Mutating a nanobody against a Mycobacterium cupin

Target, a cupin from Mycobacterium: MKYQPLYSRVTDTPDGVALNFAQLEIKAAPDHEDALQFLSKSTEPFRVCELPGLSAEQQTELARSLIMAGFLVRLPVGPGSEPDT

Starting nanobody (VHH): QVQLVESGGGLVQAGGSLRLSCAASGYIGDVLFMGWFRQAPGKEREGVAAMNLNINLMLYADSVKGRFTISRDKGKNTVYLQMDSLKPEDTATYYCAAQREPNNEWSYGQWGQGTQVTVSS

Co-folded model of the target and the binder:
């Protein structure tokens, strides 16, 4: 499953890390910092397993939360998402 | 089925603080988020703050970031909204809501009855 991030910005906070996009702020625990930095720098579709610094369970829960917030868009994985040759 | 009960609303001067509580009872096994929405007269209901029940992750509207803090009670299904530096534009009915898995029909989440927050200048 691939996900497309929206444009965003990451800032440090006293008790964690924040990701800002489209009139929302997402705050997460410090152990999510690498993943949020990855997301803020990504312009390409990515797979959940590419999220750095997190367990597989944390990766899944973070992705679910970001889809709920509207930051991530789930991309189709079928043939229509690749060039025909 | 989950039931949500809000409390803690009231009248407060601008710059003041209030703390809202939302107690959840019933089945919450597939609830992903609990949080707060608000609606002022003549306006659409808008999201204010929410948190993931499985990881320490919080969402805030830009209009309240830095002023509002969402939290939960350990071992209980109670979510709090600490509202500091209140402004007259924060005046609204505040609703607690519970949201389920993103791949499910979560737009029909469970809602409380609402609690009134009025901020005077």
């Amino acid at each position: 499953m691939k996900y497309q991030p929206l444009y965003s910005r990451v800032t440090d906070t006293p008790d964690g890390v924040a990701l800002n996009f489209a009139q929302l702020e997402i705050k997460a625990a410090p152990d999510h910092e690498d993943a949020l930095q990855f997301l803020s720098k990504s312009t390409e579709p990515f797979r959940v397993c590419e999220l750095p610094g997190l367990s597989a369970e944390q990766q899944t829960e973070l992705a679910r939360s970001l889809i709920m917030a509207g930051f991530l868009v789930r991309l189709p994985v079928g043939p229509g998402s690749e060039p025909d040759t | 089925q989950v039931q949500l009960v809000e409390s803690g609303g009231g009248l407060v001067q601008a710059g003041g603080s209030l703390r809202l509580s939302c107690a959840a009872s019933g089945y919450i096994g597939d609830v992903l988020f609990m949080g707060w929405f608000r609606q002022a007269p003549g306006k659409e209901r808008e999201g204010v703050a929410a948190m993931n029940l499985n990881i320490n992750l919080m969402l805030y509207a830009d209009s309240v970031k830095g002023r509002f803090t969402i939290s939960r009670d350990k071992g209980k299904n109670t979510v709090y909204l600490q509202m500091d530096s209140l402004k007259p534009e924060d005046t609204a009915t505040y609703y607690c809501a519970a949201q389920r898995e993103p791949n499910n029909e979560w737009s029909y989440g469970q809602w409380g009855q609402g609690t009134q927050v009025t901020v005077s200048s």

The site pairs a target strand with a helix. The binder's CDR2 and adjoining framework form backbone hydrogen bonds along target residues Gln23 to Ala29, while all three CDRs meet the target helix between Glu61 and Ala69. Numbering is sequential along each chain, with no antibody scheme.

All structures and binding effects here are computed, not measured. Each candidate mutates the parent, the best binder so far.

Binder Leu59, in CDR2, rests against target Ile26 and Ala69. How does Leu59→Gly affect recognition? Predicted recognition suffers badly, and the parent stays. The candidate cannot be placed reliably. Removing the side chain probably empties a hydrophobic space between strand and helix.

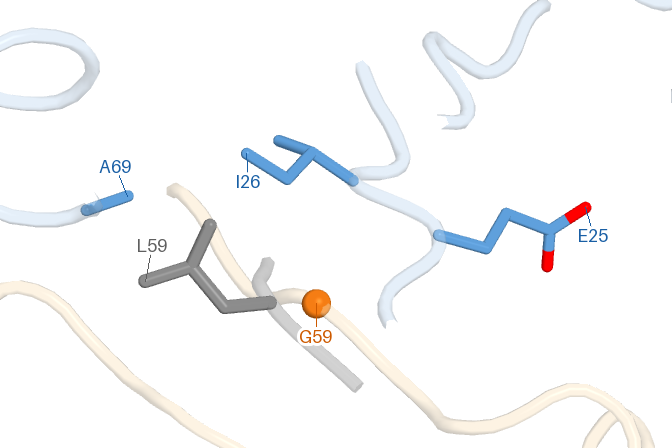
Leu59→Gly near target Glu25, Ile26 and Ala69, with the old side chain gray, the new residue orange and the target blue. Only one of the repeated predictions is pictured each time, with dashes for its possible hydrogen bonds; the text follows the consensus of the predictions, so the two can differ.

Binder Leu57, also in CDR2, touches target Ile26 and Ser65, sharing Ile26 with Leu59. Is Leu57→Asn with Leu59→Ser harmful or helpful? Very harmful, by prediction, so neither is kept. No dependable pose emerges. Polar side chains likely suit this greasy patch poorly, though their separate effects are unknown.

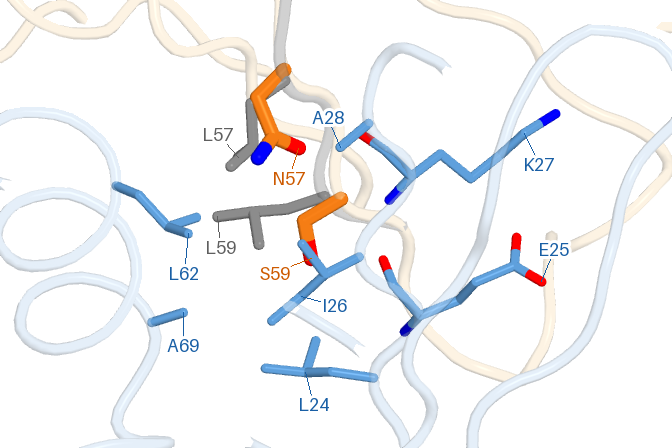
Leu57→Asn and Leu59→Ser, overlaid on the parent's pose near target Ile26, Ala28 and Ala69.

Binder Tyr108, in CDR3, has no consistent target contact. Is Tyr108→Phe at least as good as the parent? Yes, it is predicted to surpass it, and becomes the parent. Phe108 meets target Met68, perhaps more easily without the hydroxyl. Binder Asn52 gains a hydrogen bond to the target's Glu61 backbone, Leu57 reaches target Ala28, and Glu101 forms a salt bridge with target Arg74.

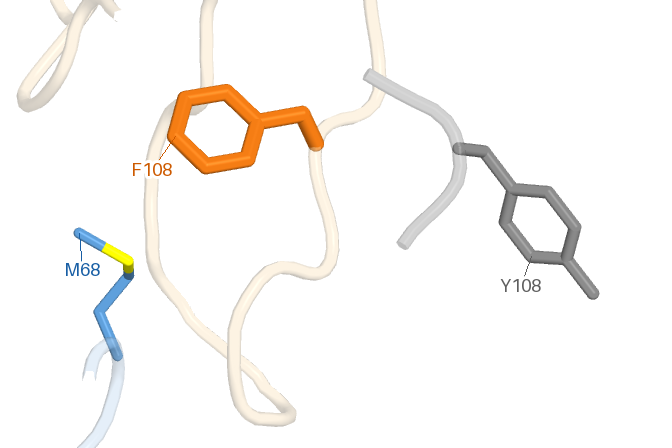
Tyr108→Phe beside target Met68, with the earlier binder overlaid on the candidate's pose.

Binder Leu32, in CDR1, touches target Arg64, and Asn54, in CDR2, hydrogen-bonds to target Glu61. Does Leu32→Gly with Asn54→His undermine the parent? No, it keeps pace in the prediction, but is not adopted. His54 touches Glu61 without the bond, Gly32 loses contact, and binder Glu101 loses its salt bridge. These interactions may be dispensable, or the mutations may offset each other.

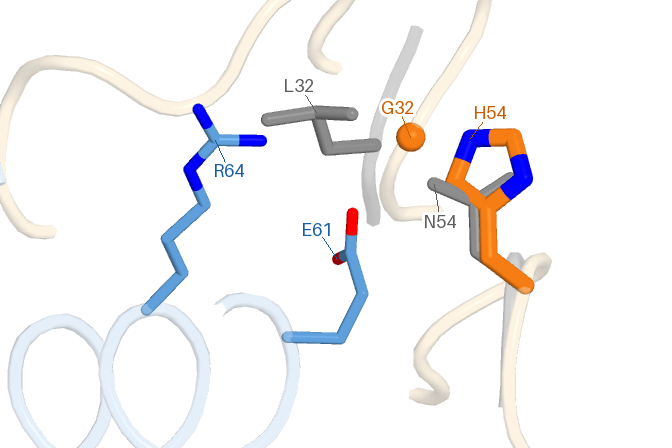
Leu32→Gly and Asn54→His with target Glu61 and Arg64.

In CDR1, binder Leu32 and Phe33 both lean on target Arg64, and Phe33 also covers target Ser65 and Met68. Is Leu32→Tyr with Phe33→Leu expected to increase affinity? No, a decrease is expected, and both are dropped. The pose is uncertain. Leucine may cover the helix less well than a ring, or tyrosine may crowd it.

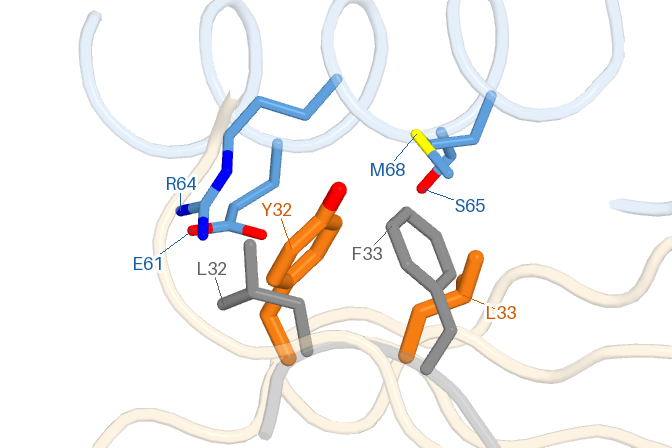
Leu32→Tyr and Phe33→Leu with target Glu61, Arg64, Ser65 and Met68.

Binder Leu59 now sits among target Ile26, Met68 and Ala69. Does Leu59→Tyr improve affinity? No, predicted affinity drops, and leucine stays. Tyr59 keeps those neighbours and adds hydrogen bonds to target Ser65, but binder Asn52 and Lys65 each lose a bond elsewhere. The larger ring plausibly shifts the surrounding interface.

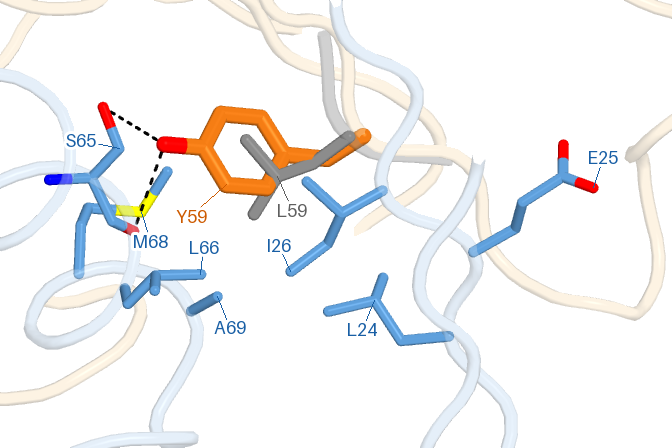
Leu59→Tyr among target Ile26, Ser65, Met68 and Ala69.

In CDR3, binder Asn104 grazes target Ile67 and Met68, while Glu105 rests on target Gly70. What does Asn104→Gly with Glu105→Arg do to recognition? Predicted recognition improves greatly, and both enter the parent. Arg105 hydrogen-bonds to the backbones of target Ala22 and Ala69, and its own backbone pairs with that of target Ile67. Binder Gln99 reaches Met68 and Pro102 reaches Ile67, though Asn54 loses its bond to target Glu61. Arginine likely suits the exposed carbonyls around the helix end, while glycine may let the loop settle.

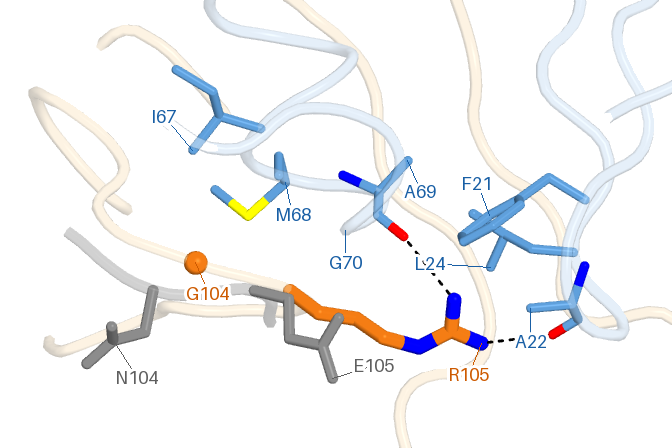
Asn104→Gly and Glu105→Arg near target Ala22, Ile67, Met68, Ala69 and Gly70.

Binder Gly104 only brushes target Ile67 and Met68. Is the reversal Gly104→Asn harmful or helpful? Harmful, the prediction says, so glycine remains. Contacts are unchanged and offer no explanation. Glycine evidently contributes in its own right, possibly by allowing a backbone shape that is harder for asparagine.

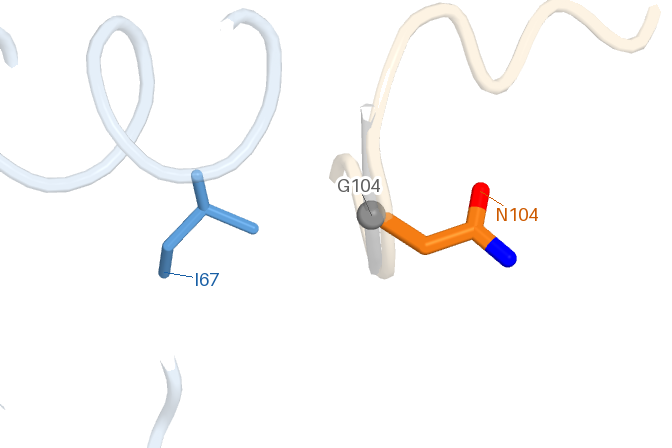
Gly104→Asn beside target Ile67.

Binder Asn56, in CDR2, pairs backbone to backbone with target Ala29. Does Asn56→His meet the parent's standard? Yes, it is predicted to match it, though the parent is retained. His56 keeps the bond and leans on Ala29, and binder Ile55 reaches target Gln58. The backbone probably does the main work here.

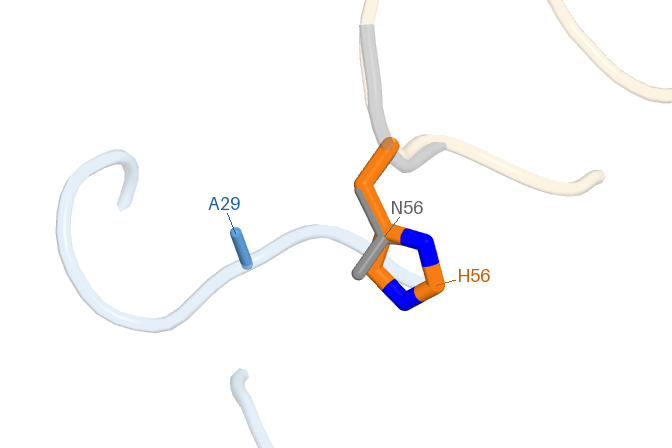
Asn56→His beside target Ala29.

Binder Pro102, in CDR3, lies against target Arg64, Ile67 and Met68. Does Pro102→Ala undermine what the parent does well? Yes, severely in the prediction, and it is discarded. Ala102 touches only Arg64, and binder Leu32, Gln99 and Glu101 lose packing contacts too. Proline may both cover the helix and brace the loop.

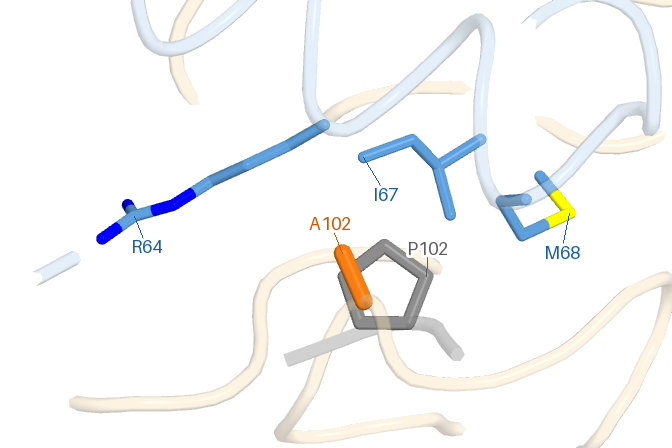
Pro102→Ala with target Arg64, Ile67 and Met68.

Binder Met58, in CDR2, shares a backbone bond with target Lys27. Binder Trp106, in CDR3, shares one with target Met68 and touches target Leu24. Should Met58→Trp with Trp106→Met raise affinity? No, a large decrease is expected, and neither is kept. Both backbone bonds survive, and Trp58 adds contact with target Lys27 and Ala28, but Met106 misses Leu24 and binder Asn52, Leu57 and Lys65 lose interactions. Either lost aromatic packing or added bulk along the strand could be responsible.

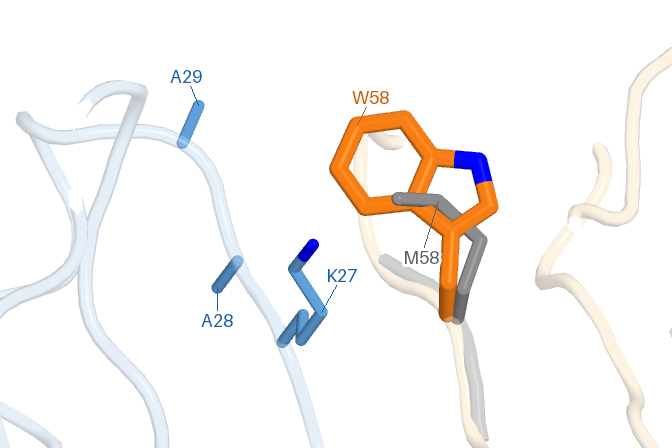
Met58→Trp along target Lys27, Ala28 and Ala29.

Binder Ile55, in CDR2, touches target Glu61, and Phe108 touches target Met68. Can Ile55→His with Phe108→Asp improve affinity? No, modelled affinity drops sharply, and the parent stands. There is no trustworthy pose to inspect. A charge beside nonpolar Met68 is a plausible cost, but histidine may share the blame.

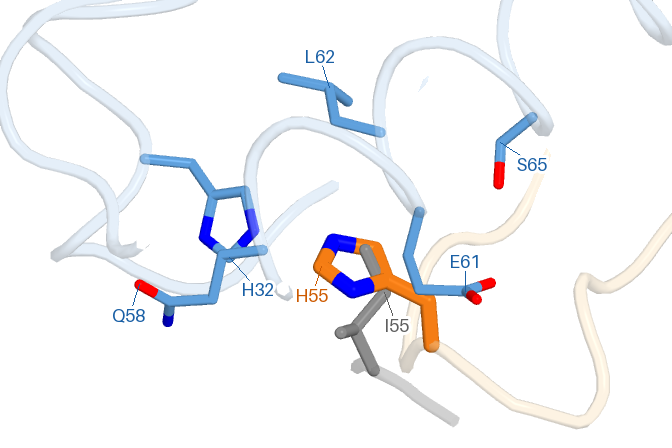
Ile55→His near target His32, Gln58, Glu61, Leu62 and Ser65.

Binder Asn54 rests on target Glu61, while Pro102 covers target Arg64, Ile67 and Met68. How does Asn54→Arg with Pro102→Asp affect recognition? Predicted recognition suffers greatly, and both are set aside. Arg54 still touches Glu61, without forming a salt bridge. Asp102 trades its helix contacts for a salt bridge with target Arg74, and binder Glu101 loses its bridge to Arg64. The new charge pair may be poor compensation for proline's packing, though the arginine could also contribute.

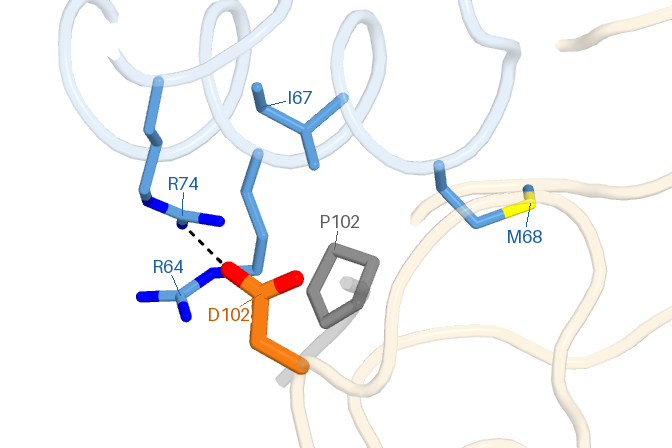
Pro102→Asp with target Arg64, Ile67, Met68 and Arg74.

Binder Pro102 presents its ring to target Arg64, Ile67 and Met68. Is Pro102→Leu harmful or helpful? Very harmful, as computed, so proline stays. Leu102 touches the same target residues, yet binder Leu32, Gln99 and Glu101 lose packing, just as with alanine. This suggests that the loop depends on proline's rigid shape, which hydrophobic bulk cannot replace.

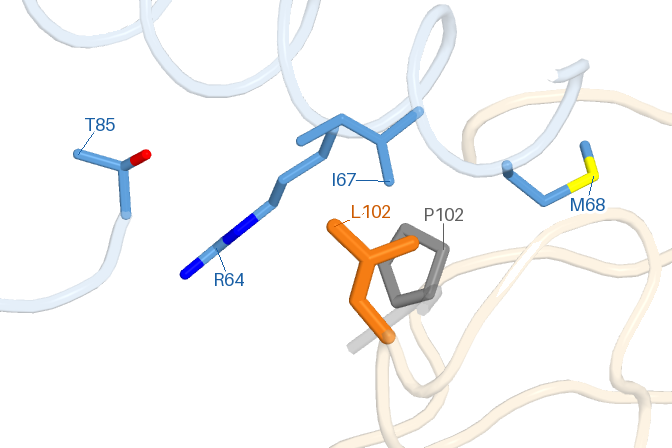
Pro102→Leu with target Arg64, Ile67 and Met68.

Binder Leu59 contacts target Ile26, Met68 and Ala69. Does Leu59→Ile clear the bar set by the parent? Yes, it is predicted to exceed it, making this candidate the parent. Ile59 keeps those partners and adds target Leu24, while binder Ile55 reaches target Gln58. The two side chains are equal in size, so branching nearer the backbone seems to fit this hollow better.

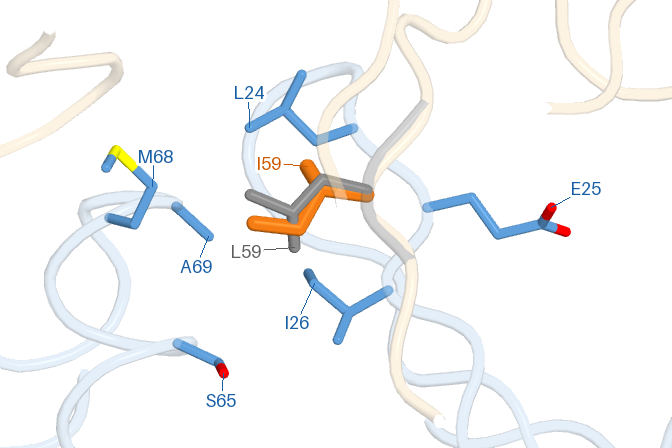
Leu59→Ile among target Leu24, Ile26, Met68 and Ala69.

Binder Gly104 skims target Ile67 and Met68, and Phe108 leans on Met68. Does Gly104→Asp with Phe108→Tyr undermine the parent's strengths? Yes, the predicted loss is large, and neither is carried forward. Neither new residue holds a lasting target contact, and binder Ile59 and Gln99 also lose touch with Met68. Together, the more polar side chains probably loosen the cluster around that methionine.

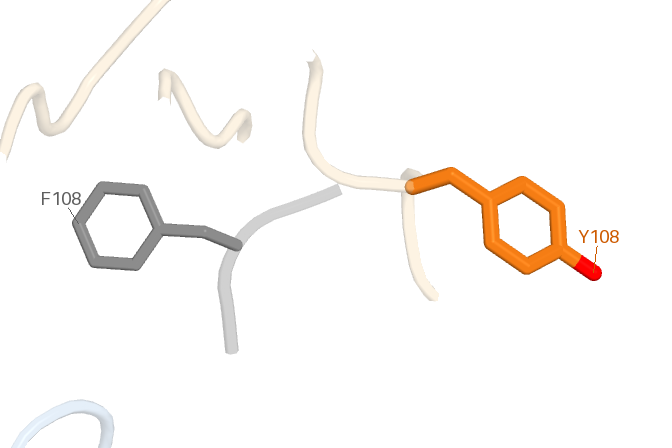
Phe108→Tyr, with the parent overlaid on the candidate's pose and no target residue near enough to draw.

Binder Phe108 sets its ring against target Met68. Is Phe108→Tyr alone expected to increase affinity? No, a decrease is expected, and phenylalanine remains. Tyr108 does reach Met68 here, but binder Gln99 no longer does, and Arg105 loses its bond to the target's Ala69 backbone. The hydroxyl may unsettle CDR3. The loss is smaller than with Gly104→Asp included, suggesting that aspartate carries its own cost.

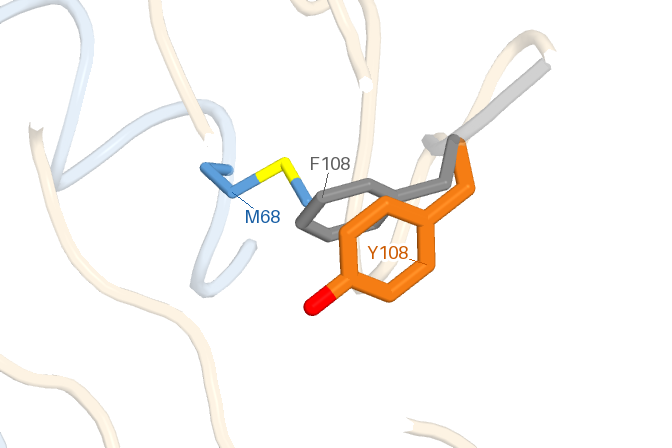
Phe108→Tyr beside target Met68.

Binder Asn52, in CDR2, hydrogen-bonds to target Glu61 and Ser65, while Gly104 lightly touches target Ile67 and Met68. Does Asn52→His with Gly104→Tyr improve affinity? No, computed affinity drops, and the parent is kept. His52 retains a bond to Glu61 but loses those to its backbone and to Ser65. Tyr104 makes no closer contact than glycine, and binder Pro102 slips off Ile67. Either the thinner hydrogen-bond network or an altered CDR3 shape could explain the drop.

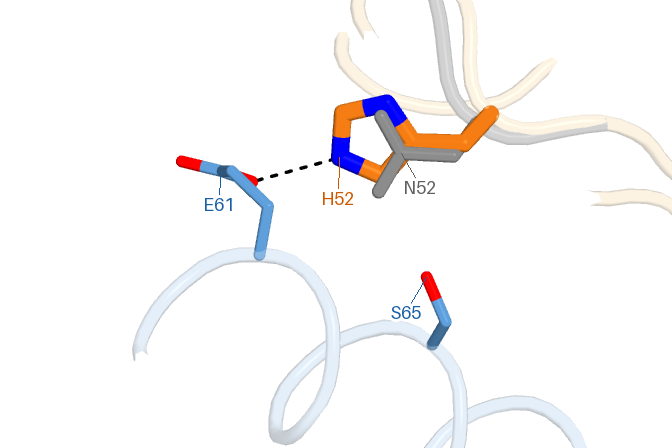
Asn52→His with target Glu61 and Ser65.

Binder Leu57 lies among target Ile26, Ala28 and Ser65, and Gly104 grazes the target helix. What does Leu57→Asp with Gly104→Tyr do to recognition? Predicted recognition suffers heavily, and both are rejected. Asp57 keeps Ala28 and hydrogen-bonds to Ser65 but leaves Ile26, while Tyr104 again only brushes the helix. Binder Asn56 loses its backbone bond to target Ala29, and Ile59 loses target Leu24. A charge in the hydrophobic patch may disturb the strand pairing, although its effect is not isolated from the tyrosine's.

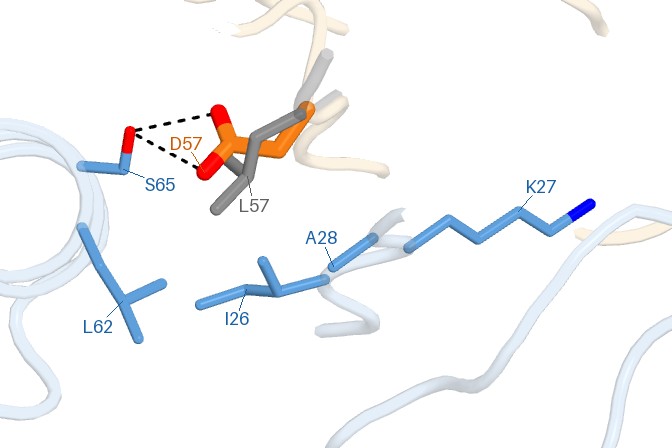
Leu57→Asp among target Ile26, Ala28, Leu62 and Ser65.

The best design overall carries Leu59→Ile, Asn104→Gly, Glu105→Arg and Tyr108→Phe. It is predicted to be far better than the starting nanobody, and its interface is modelled with confidence.

Final nanobody: QVQLVESGGGLVQAGGSLRLSCAASGYIGDVLFMGWFRQAPGKEREGVAAMNLNINLMIYADSVKGRFTISRDKGKNTVYLQMDSLKPEDTATYYCAAQREPNGRWSFGQWGQGTQVTVSS

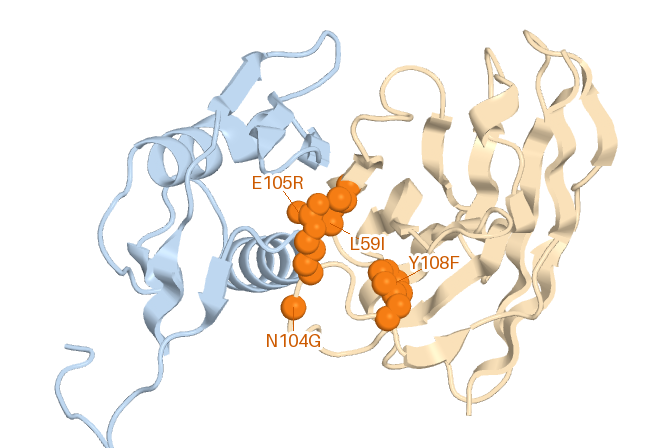
The final complex, with the target pale blue, the binder pale orange and the side chains that differ from the start as orange spheres.

The predictions favor a binder that pairs its backbone with the target strand, through positions 56, 58, 60 and 62, and fills the space between strand and helix with medium-sized hydrophobic side chains. That means leucine at binder position 57 and isoleucine at 59, where both glycine and tyrosine fare worse. Polar replacements in this patch appear only in candidates predicted to be much weaker. Binder positions 32, 54 and 56 seem to allow some variation.

Along the target helix, the predictions favor nonpolar cover for Met68 and a CDR3 that keeps its shape, with proline at binder position 102, glycine at 104 and phenylalanine rather than tyrosine at 108. Arginine at 105, introduced together with that glycine, supplies hydrogen bonds to the target backbone around the helix end. Binder Phe33, Asn52 and Trp106 also look worth keeping, though each is changed only alongside another mutation. The changes to avoid are replacing the proline or glycine, and giving up hydrophobic fit for an extra hydrogen bond or salt bridge.